The target is an addiction module toxin of the RelE/StbE family, from Pseudomonadota.

Target sequence: MGMRIIAFSTLRDYADKHPAAKVALIRWHTVMKAGTFASMSEVQSAFPKAKVLNADRVRFPISGGNYRLIAAFDFEKQIVFVKFLGAHAEYDAVDALTVSQY

Starting minibinder sequence: MTFEELMRIVRRARRAGLSYSQAKDILAPILDEAEAAGDVETIQNTGRALDEAFEMLIRERRAAQ

Folding the sequences together gives this model.
């Protein structure tokens, strides 16, 4: 009874194209899927190096920070939406508060 | 189900006075059934509809502040 991740296919497709990110993405997915996070504080406890960006978005370092994952959290419904996944340089080019890859 | 059919559900819920949060409650079992059936089209399109409904909820919350 963990978070519903929208979309797992985003993680899978990126990991297939970027083997260096694969282990870290699997770990992120496993922790998110198993966890029942009620707040940003609980997310940060599980991911101490994550940065809360605003009321609903968190940025995660992936593979030592070579990649960035931005997710939006619906704690009430226990849904996490992957909004961005990319290399650090690609992250620098987006607006972290509004980016959406859907 | 198509994305347009799913967004029609969200829009009907809104016209009936339900919040976007409540509209997500309508979509969640559709996603559950699609996942159980392996219905890739419906899985993908319901994920899009849930994401859109969540973004609309966030917009409403920001406007209320």
């Amino acid at each position: 009874m963990g978070m519903r991740i929208i979309a797992f296919s985003t993680l899978r497709d990126y990991a297939d194209k970027h083997p260096a990110a694969k282990v870290a993405l699997i770990r992120w997915h496993t922790v998110m899927k198993a966890g029942t996070f009620a707040s940003m504080s609980e997310v940060q406890s599980a991911f101490p190096k994550a940065k809360v960006l605003n009321a609903d978005r968190v940025r995660f370092p992936i593979s030592g920070g070579n990649y960035r994952l931005i997710a939006a959290f619906d704690f009430e419904k226990q849904i996490v939406f992957v909004k961005f996944l990319g290399a650090h340089a690609e992250y620098d080019a987006v607006d972290a508060l509004t980016v959406s890859q859907y | 189900m198509t994305f347009e059919e799913l967004m029609r559900i969200v829009r009907r819920a809104r016209r009936a006075g339900l919040s976007y949060s409540q509209a997500k409650d309508i979509l969640a079992p559709i996603l559950d059934e699609a996942e159980a059936a392996g219905d890739v089209e419906t899985i993908q399109n319901t994920g899009r509809a849930l994401d859109e409904a969540f973004e609309m909820l966030i917009r409403e919350r920001r406007a209320a502040q």

All structures and binding effects described here are computed estimates, and only experiments could confirm them.

## Variant 1: Glu55

Problem: What happens on swapping Glu55 to Trp in the binder's third helix?

Solution: Predicted affinity falls sharply. Glu55 forms salt bridges with the target's Arg57 and Lys83, whereas the tryptophan variant has no reliably predicted binding position. A bulky, neutral ring probably suits this basic patch poorly. The starting design remains the incumbent, the best design so far.

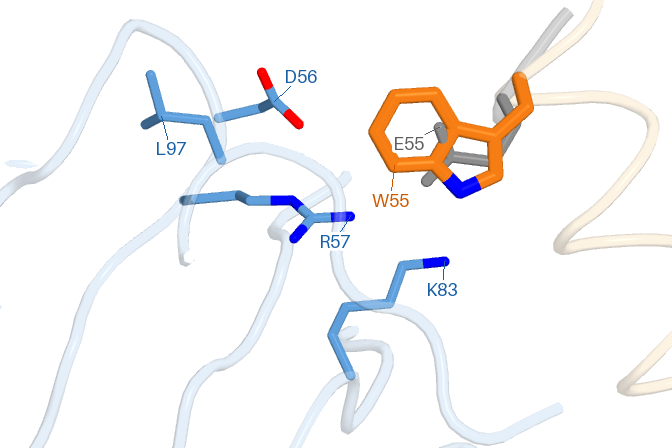
Glu55 to Trp is overlaid on the earlier pose, with the old side chain gray, the new one orange, and target residues Asp56, Arg57, Lys83 and Leu97 blue. In every panel, a dashed line is a polar contact in that particular model; the text goes by what most predictions agree on, which may be fewer bonds.

## Variant 2: Arg61

Problem: How does the binder respond to Arg61 to Ser, late in helix 3?

Solution: Computed binding goes down, and the swap is dropped. Arg61 only grazes the target's Glu76, yet with serine the modelled complex becomes uncertain. Losing a positive charge near an acid may matter, but so faint a contact explains little.

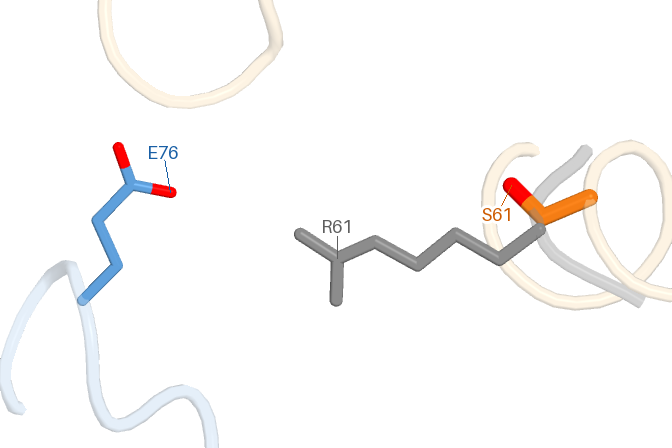
Arg61 to Ser appears on the earlier pose beside the target's Glu76.

## Variant 3: Asp32 and Leu50

Problem: What comes of pairing Asp32 to Glu in the binder's helix 2 with Leu50 to Ala in helix 3?

Solution: The pair is predicted to bind far worse and is set aside. In the incumbent, Asp32 forms a salt bridge with the target's Arg4, and Leu50 rests against the target's Phe81. The variant cannot be placed with confidence. Glutamate extends the charge's reach and alanine removes hydrophobic bulk, so either could be responsible.

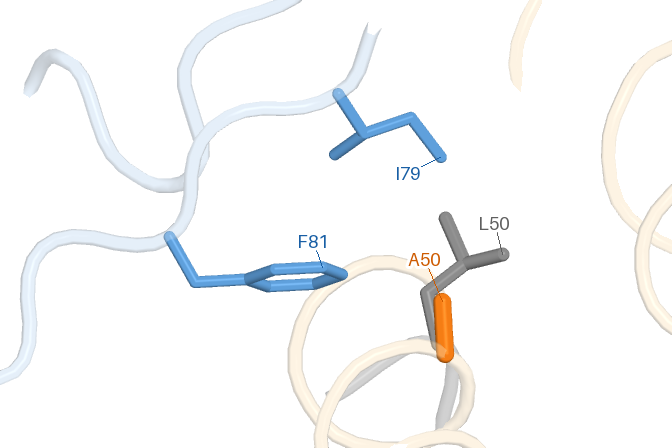
Leu50 to Ala is drawn on the earlier pose with target residues Ile79 and Phe81.

## Variant 4: Asp51

Problem: What does Asp51 to Ser do in the binder's helix 3?

Solution: Predicted affinity rises greatly, making this variant the incumbent. Asp51 lies against the target's Phe81 and Tyr102 and forms a salt bridge with its Lys83. Serine still touches Phe81 and hydrogen bonds to Lys83, while both this position and binder Arg48 lose contact with Tyr102. One plausible reading is that a neutral hydroxyl is easier than a carboxylate to shield from water beside an aromatic ring.

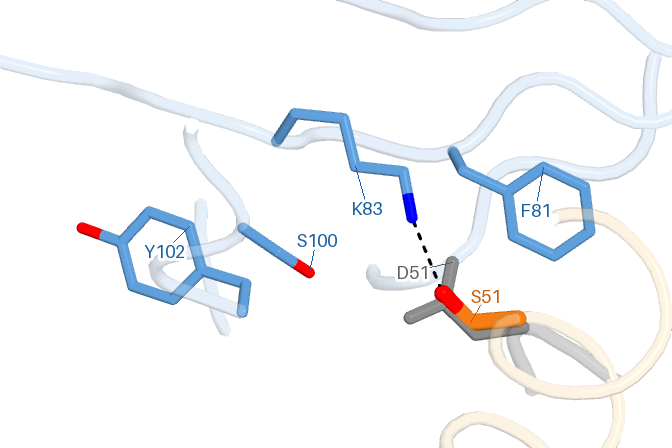
Asp51 to Ser is shown among the target's Phe81, Lys83, Ser100 and Tyr102.

## Variant 5: Lys24 and Glu35

Problem: How do Lys24 to His and Glu35 to Gln fare together in the binder's helix 2?

Solution: Computed binding goes down, so neither is kept. Lys24's salt bridge to the target's Asp74 gives way to histidine packing against target Lys77 and Ile79. Glu35's salt bridge to the target's Arg4 dwindles to a glancing contact from glutamine. The lost charge pairing may account for the decline, but the two effects cannot be separated.

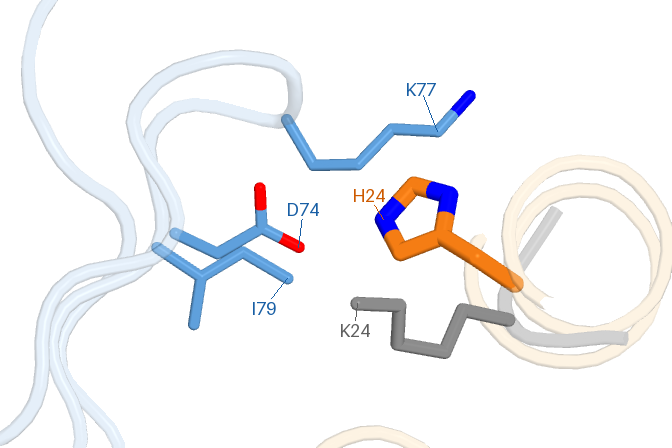
Lys24 to His is pictured with target residues Asp74, Lys77 and Ile79.

## Variant 6: Leu31 and Leu50

Problem: What if the binder takes Leu31 to Phe in helix 2 and Leu50 to Glu in helix 3?

Solution: Predicted affinity falls steeply, and both leucines stay. Leu31 normally leans on the target's Arg4, and Leu50 on its Phe81. No dependable arrangement emerges for the variant. A charge against an aromatic face is a likely liability, although the larger ring at position 31 could also fit badly.

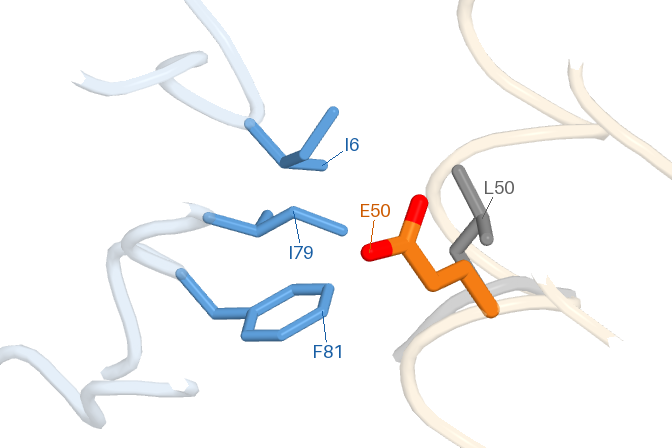
Leu50 to Glu is laid onto the earlier pose near the target's Ile6, Ile79 and Phe81.

## Variant 7: Phe54 and Glu55

Problem: What is the effect of Phe54 to Leu with Glu55 to Gln, neighbours in the binder's helix 3?

Solution: This variant is predicted to bind much worse and is discarded. Phe54 nestles among the target's Asp56, Phe73, Asp74 and Phe81. Glu55 pairs with target Arg57 and Lys83, despite lying near the negative Asp56. Removing both the ring and the charge leaves the binding geometry unresolved, and either loss might be the cause.

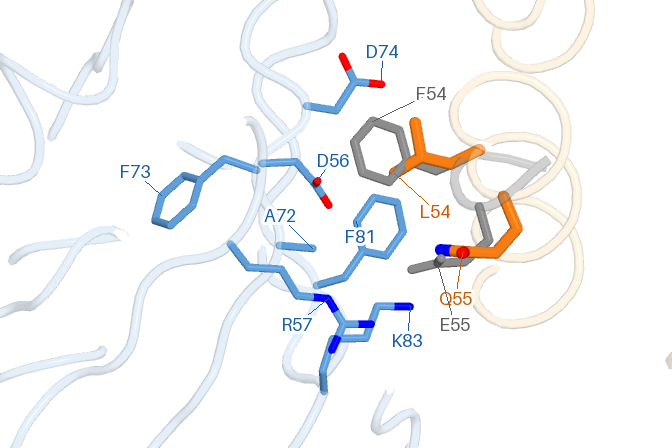
Phe54 to Leu and Glu55 to Gln appear on the earlier pose with target residues including Asp56, Arg57, Phe73, Phe81 and Lys83.

## Variant 8: Glu35 and Arg62

Problem: Where do Glu35 to Lys in helix 2 and Arg62 to Val in helix 3 take the binder?

Solution: Computed binding goes down a long way, and the incumbent stands. Glu35 has a salt bridge to the target's Arg4, while Arg62 in this incumbent merely brushes target Asn54. The variant's placement is uncertain. Repulsion between the new lysine and Arg4 is a reasonable suspect, though the valine may contribute.

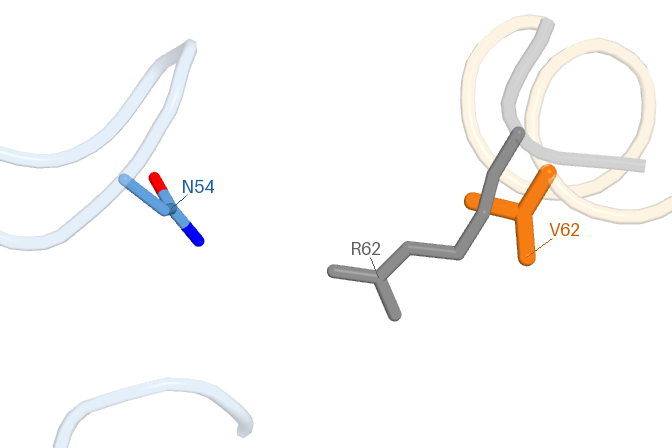
Arg62 to Val is set on the earlier pose next to the target's Asn54.

## Variant 9: Asp32 and Glu55

Problem: What follows from Asp32 to Gln in the binder's helix 2 plus Glu55 to Trp in helix 3?

Solution: Predicted affinity falls heavily, so both acids are retained. The swaps remove the charges that pair Asp32 with target Arg4 and Glu55 with target Arg57 and Lys83, and no trustworthy complex results. The tryptophan is already damaging alone in the starting design, which leaves the glutamine's share unknown.

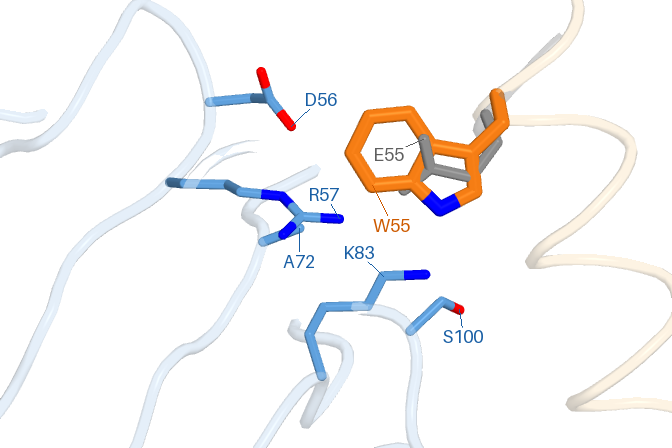
Glu55 to Trp is superimposed on the earlier pose among target residues Asp56, Arg57, Ala72, Lys83 and Ser100.

## Variant 10: Ser51

Problem: How does Ser51 to Tyr play out in the binder's helix 3?

Solution: Computed binding is about level, and serine stays. Ser51 touches the target's Phe81 and hydrogen bonds to its Lys83, whereas tyrosine lies against both and hydrogen bonds to target Arg57. Binder Ser21 and Lys24 gain contacts with target Lys77, but binder Glu55 loses both salt bridges. These changes appear to cancel, suggesting that other contacts can compensate for those bridges.

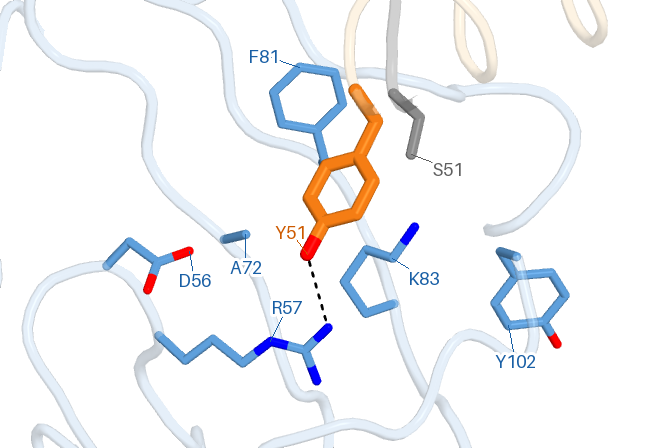
Ser51 to Tyr is shown with target residues including Arg57, Phe81, Lys83 and Tyr102.

## Variant 11: Leu31

Problem: What results from Leu31 to Met in the binder's helix 2?

Solution: The variant is predicted to bind worse, and leucine is kept. Both side chains sit against the target's Arg4, so the contacts do not explain the difference. Leucine's branched, less flexible shape may simply fit better.

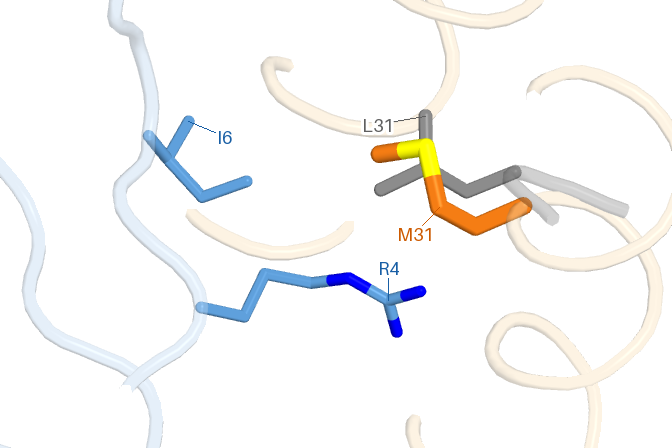
Leu31 to Met appears beside the target's Arg4 and Ile6.

## Variant 12: Phe54

Problem: What does the binder make of Phe54 to Tyr in helix 3?

Solution: Predicted affinity falls by a wide margin, and the swap is rejected. Phenylalanine contacts the target's Asp56, Phe73, Asp74 and Phe81, but the variant is modelled in a different orientation, with tyrosine against target Thr36. The original site may have no room or hydrogen-bonding partner for the added hydroxyl.

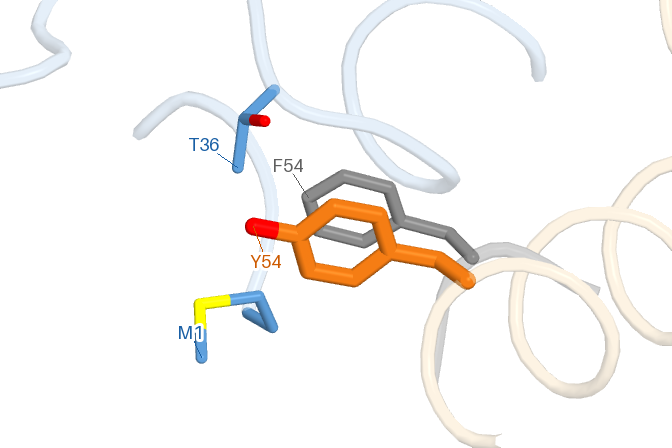
Phe54 to Tyr is drawn with target Met1 and Thr36, the old binder laid onto the new pose.

## Variant 13: Ala28

Problem: What happens with Ala28 to Asp in the binder's helix 2?

Solution: Computed binding goes down sharply, so alanine remains. Ala28 only just reaches the target's Arg4. An acid might seem a natural partner, yet the variant finds no convincing placement. Aspartate favors helices less than alanine does, and it may also crowd negative charge between the binder's Asp25 and Asp32.

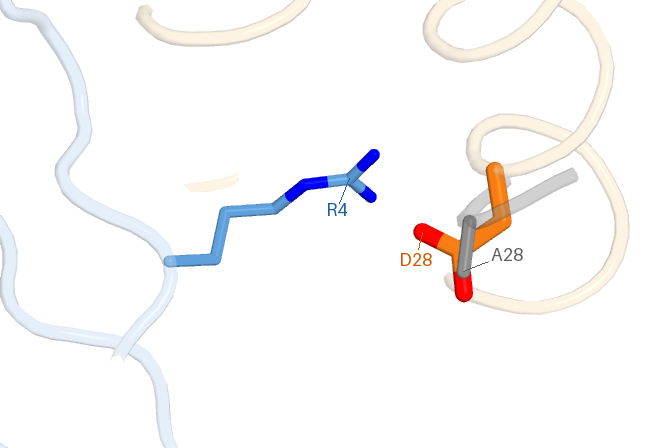
Ala28 to Asp is pictured with the target's Arg4.

## Variant 14: Asp25 and Glu55

Problem: How does the binder fare with Asp25 to Tyr in helix 2 and Glu55 to Asp in helix 3?

Solution: It is predicted to bind far worse, and neither swap goes forward. The incumbent has salt bridges from Asp25 to target Lys77 and from Glu55 to target Arg57 and Lys83, while the variant's contacts cannot be assigned reliably. Tyrosine removes one charge and aspartate shortens the other's reach, so both are possible causes.

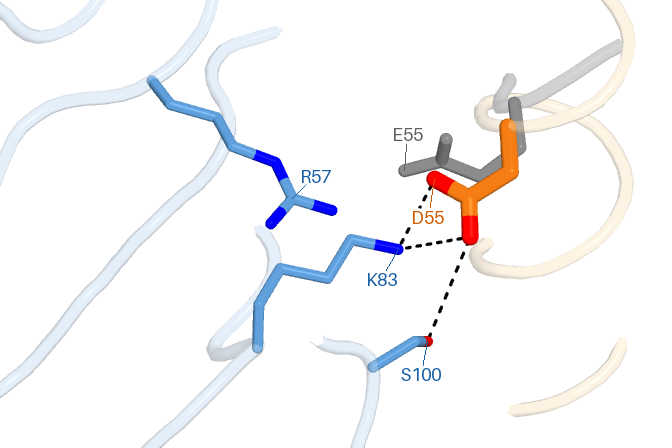
Glu55 to Asp is shown with target residues Arg57, Lys83 and Ser100.

## Variant 15: Ile58

Problem: What is the result of Ile58 to Arg in the binder's helix 3?

Solution: Predicted affinity falls greatly, leaving the incumbent in place. Isoleucine presses against the target's Asp56. Arginine hardly meets that residue despite its opposite charge, and the binder shifts on the target. Close nonpolar packing seems to be worth more here than a potential charge pair.

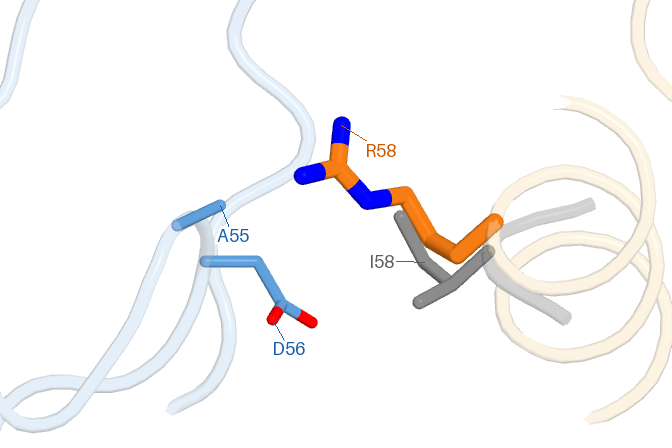
Ile58 to Arg appears with the target's Ala55 and Asp56.

## Variant 16: Glu35 and Phe54

Problem: What comes of Glu35 to Ile in the binder's helix 2 alongside Phe54 to Glu in helix 3?

Solution: Computed binding goes down steeply, and the pair is dropped. Isoleucine cannot reproduce Glu35's salt bridge to target Arg4, and glutamate would put a negative charge where Phe54 meets the target's Asp56, Asp74, Phe73 and Phe81. Either could explain why the variant has no well-defined binding mode.

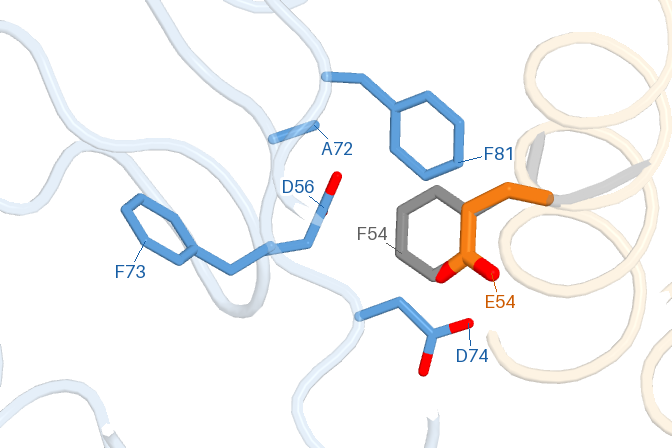
Phe54 to Glu is overlaid on the earlier pose among target residues Asp56, Ala72, Phe73, Asp74 and Phe81.

## Variant 17: Lys24

Problem: How does Lys24 to Met in helix 2 affect the binder?

Solution: Computed binding goes up substantially, and this variant, which also carries Ser51, becomes the incumbent. Lysine's salt bridge to the target's Asp74 is replaced by methionine packing against target Lys77 and Phe81. Binder Ser21 also gains a backbone hydrogen bond to Lys77. A flexible nonpolar chain that reaches Phe81 apparently offers more than the charge pair does. The histidine tried earlier makes no such contact with Phe81, though its companion swap clouds the comparison.

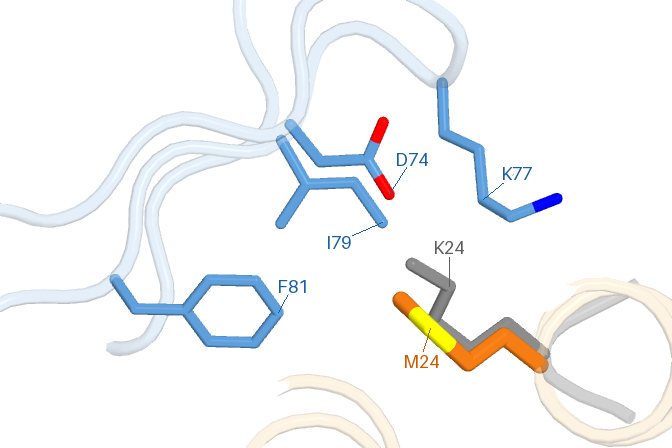
Lys24 to Met is drawn with the target's Asp74, Lys77, Ile79 and Phe81.

## Variant 18: Ala28 and Ile58

Problem: What if the binder combines Ala28 to Leu in helix 2 with Ile58 to Met in helix 3?

Solution: Predicted affinity rises, and both swaps join the incumbent. Where alanine only skims the target's Arg4, leucine settles against Arg4 and Ile79. Methionine preserves isoleucine's contact with target Asp56, and binder Leu50 gains one with target Ile6. Fuller hydrophobic packing is a likely explanation, but neither swap is tested alone.

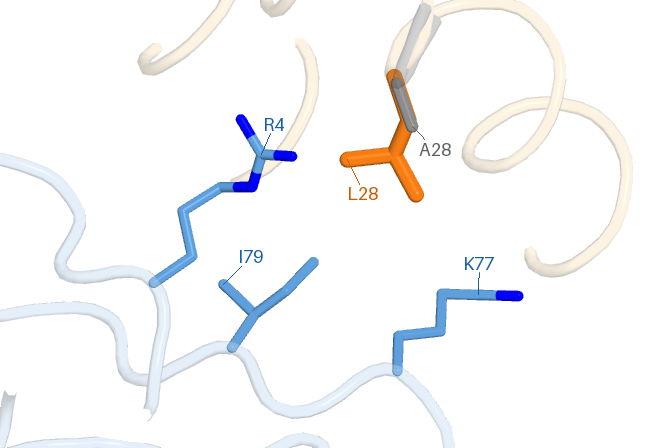
Ala28 to Leu is shown beside target residues Arg4, Lys77 and Ile79.

## What the target wants

The best design overall carries Lys24 to Met, Ala28 to Leu, Asp51 to Ser and Ile58 to Met. It is predicted to bind far better than the starting design, and its interface is modelled with confidence.

Final sequence: MTFEELMRIVRRARRAGLSYSQAMDILLPILDEAEAAGDVETIQNTGRALSEAFEMLMRERRAAQ

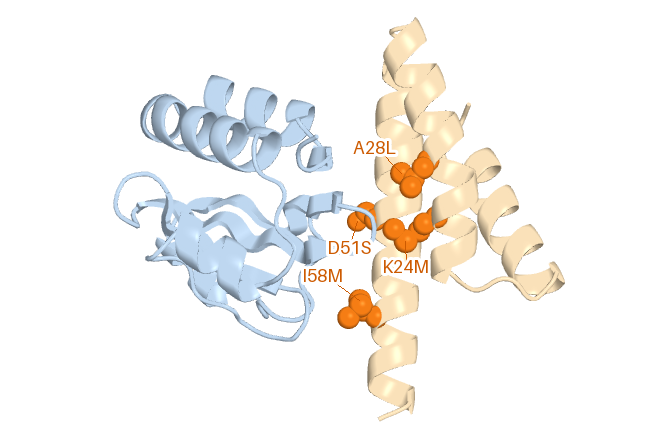
The whole final complex is shown with the target pale blue, the binder pale orange, and side chains that differ from the start as orange spheres.

The predictions favor a binder whose second and third helices cover the target's strand residues Ile6, Ile79 and Phe81 with uncharged side chains. Binder Met24, Leu50, Ser51 and Phe54 gather around Phe81, with Leu28 against Ile79 and Leu50 also reaching Ile6. Position 54 does best as phenylalanine, since even tyrosine is very costly, while position 51 accepts serine or tyrosine. Leucine is preferred to methionine at position 31, and position 58 suits a nonpolar chain against target Asp56.

Around this core, the favored designs keep acids facing the target's basic residues: Asp25 toward Lys77, Asp32 and Glu35 toward Arg4, and Glu55 toward Arg57 and Lys83. Most evidence for these comes from paired swaps, so their individual worth is less certain. On the binder, the predictions argue against tryptophan at position 55, serine in place of Arg61, and charges at packing positions, such as Lys24, Asp28, Asp51 or Arg58, even when the target offers an opposite charge nearby.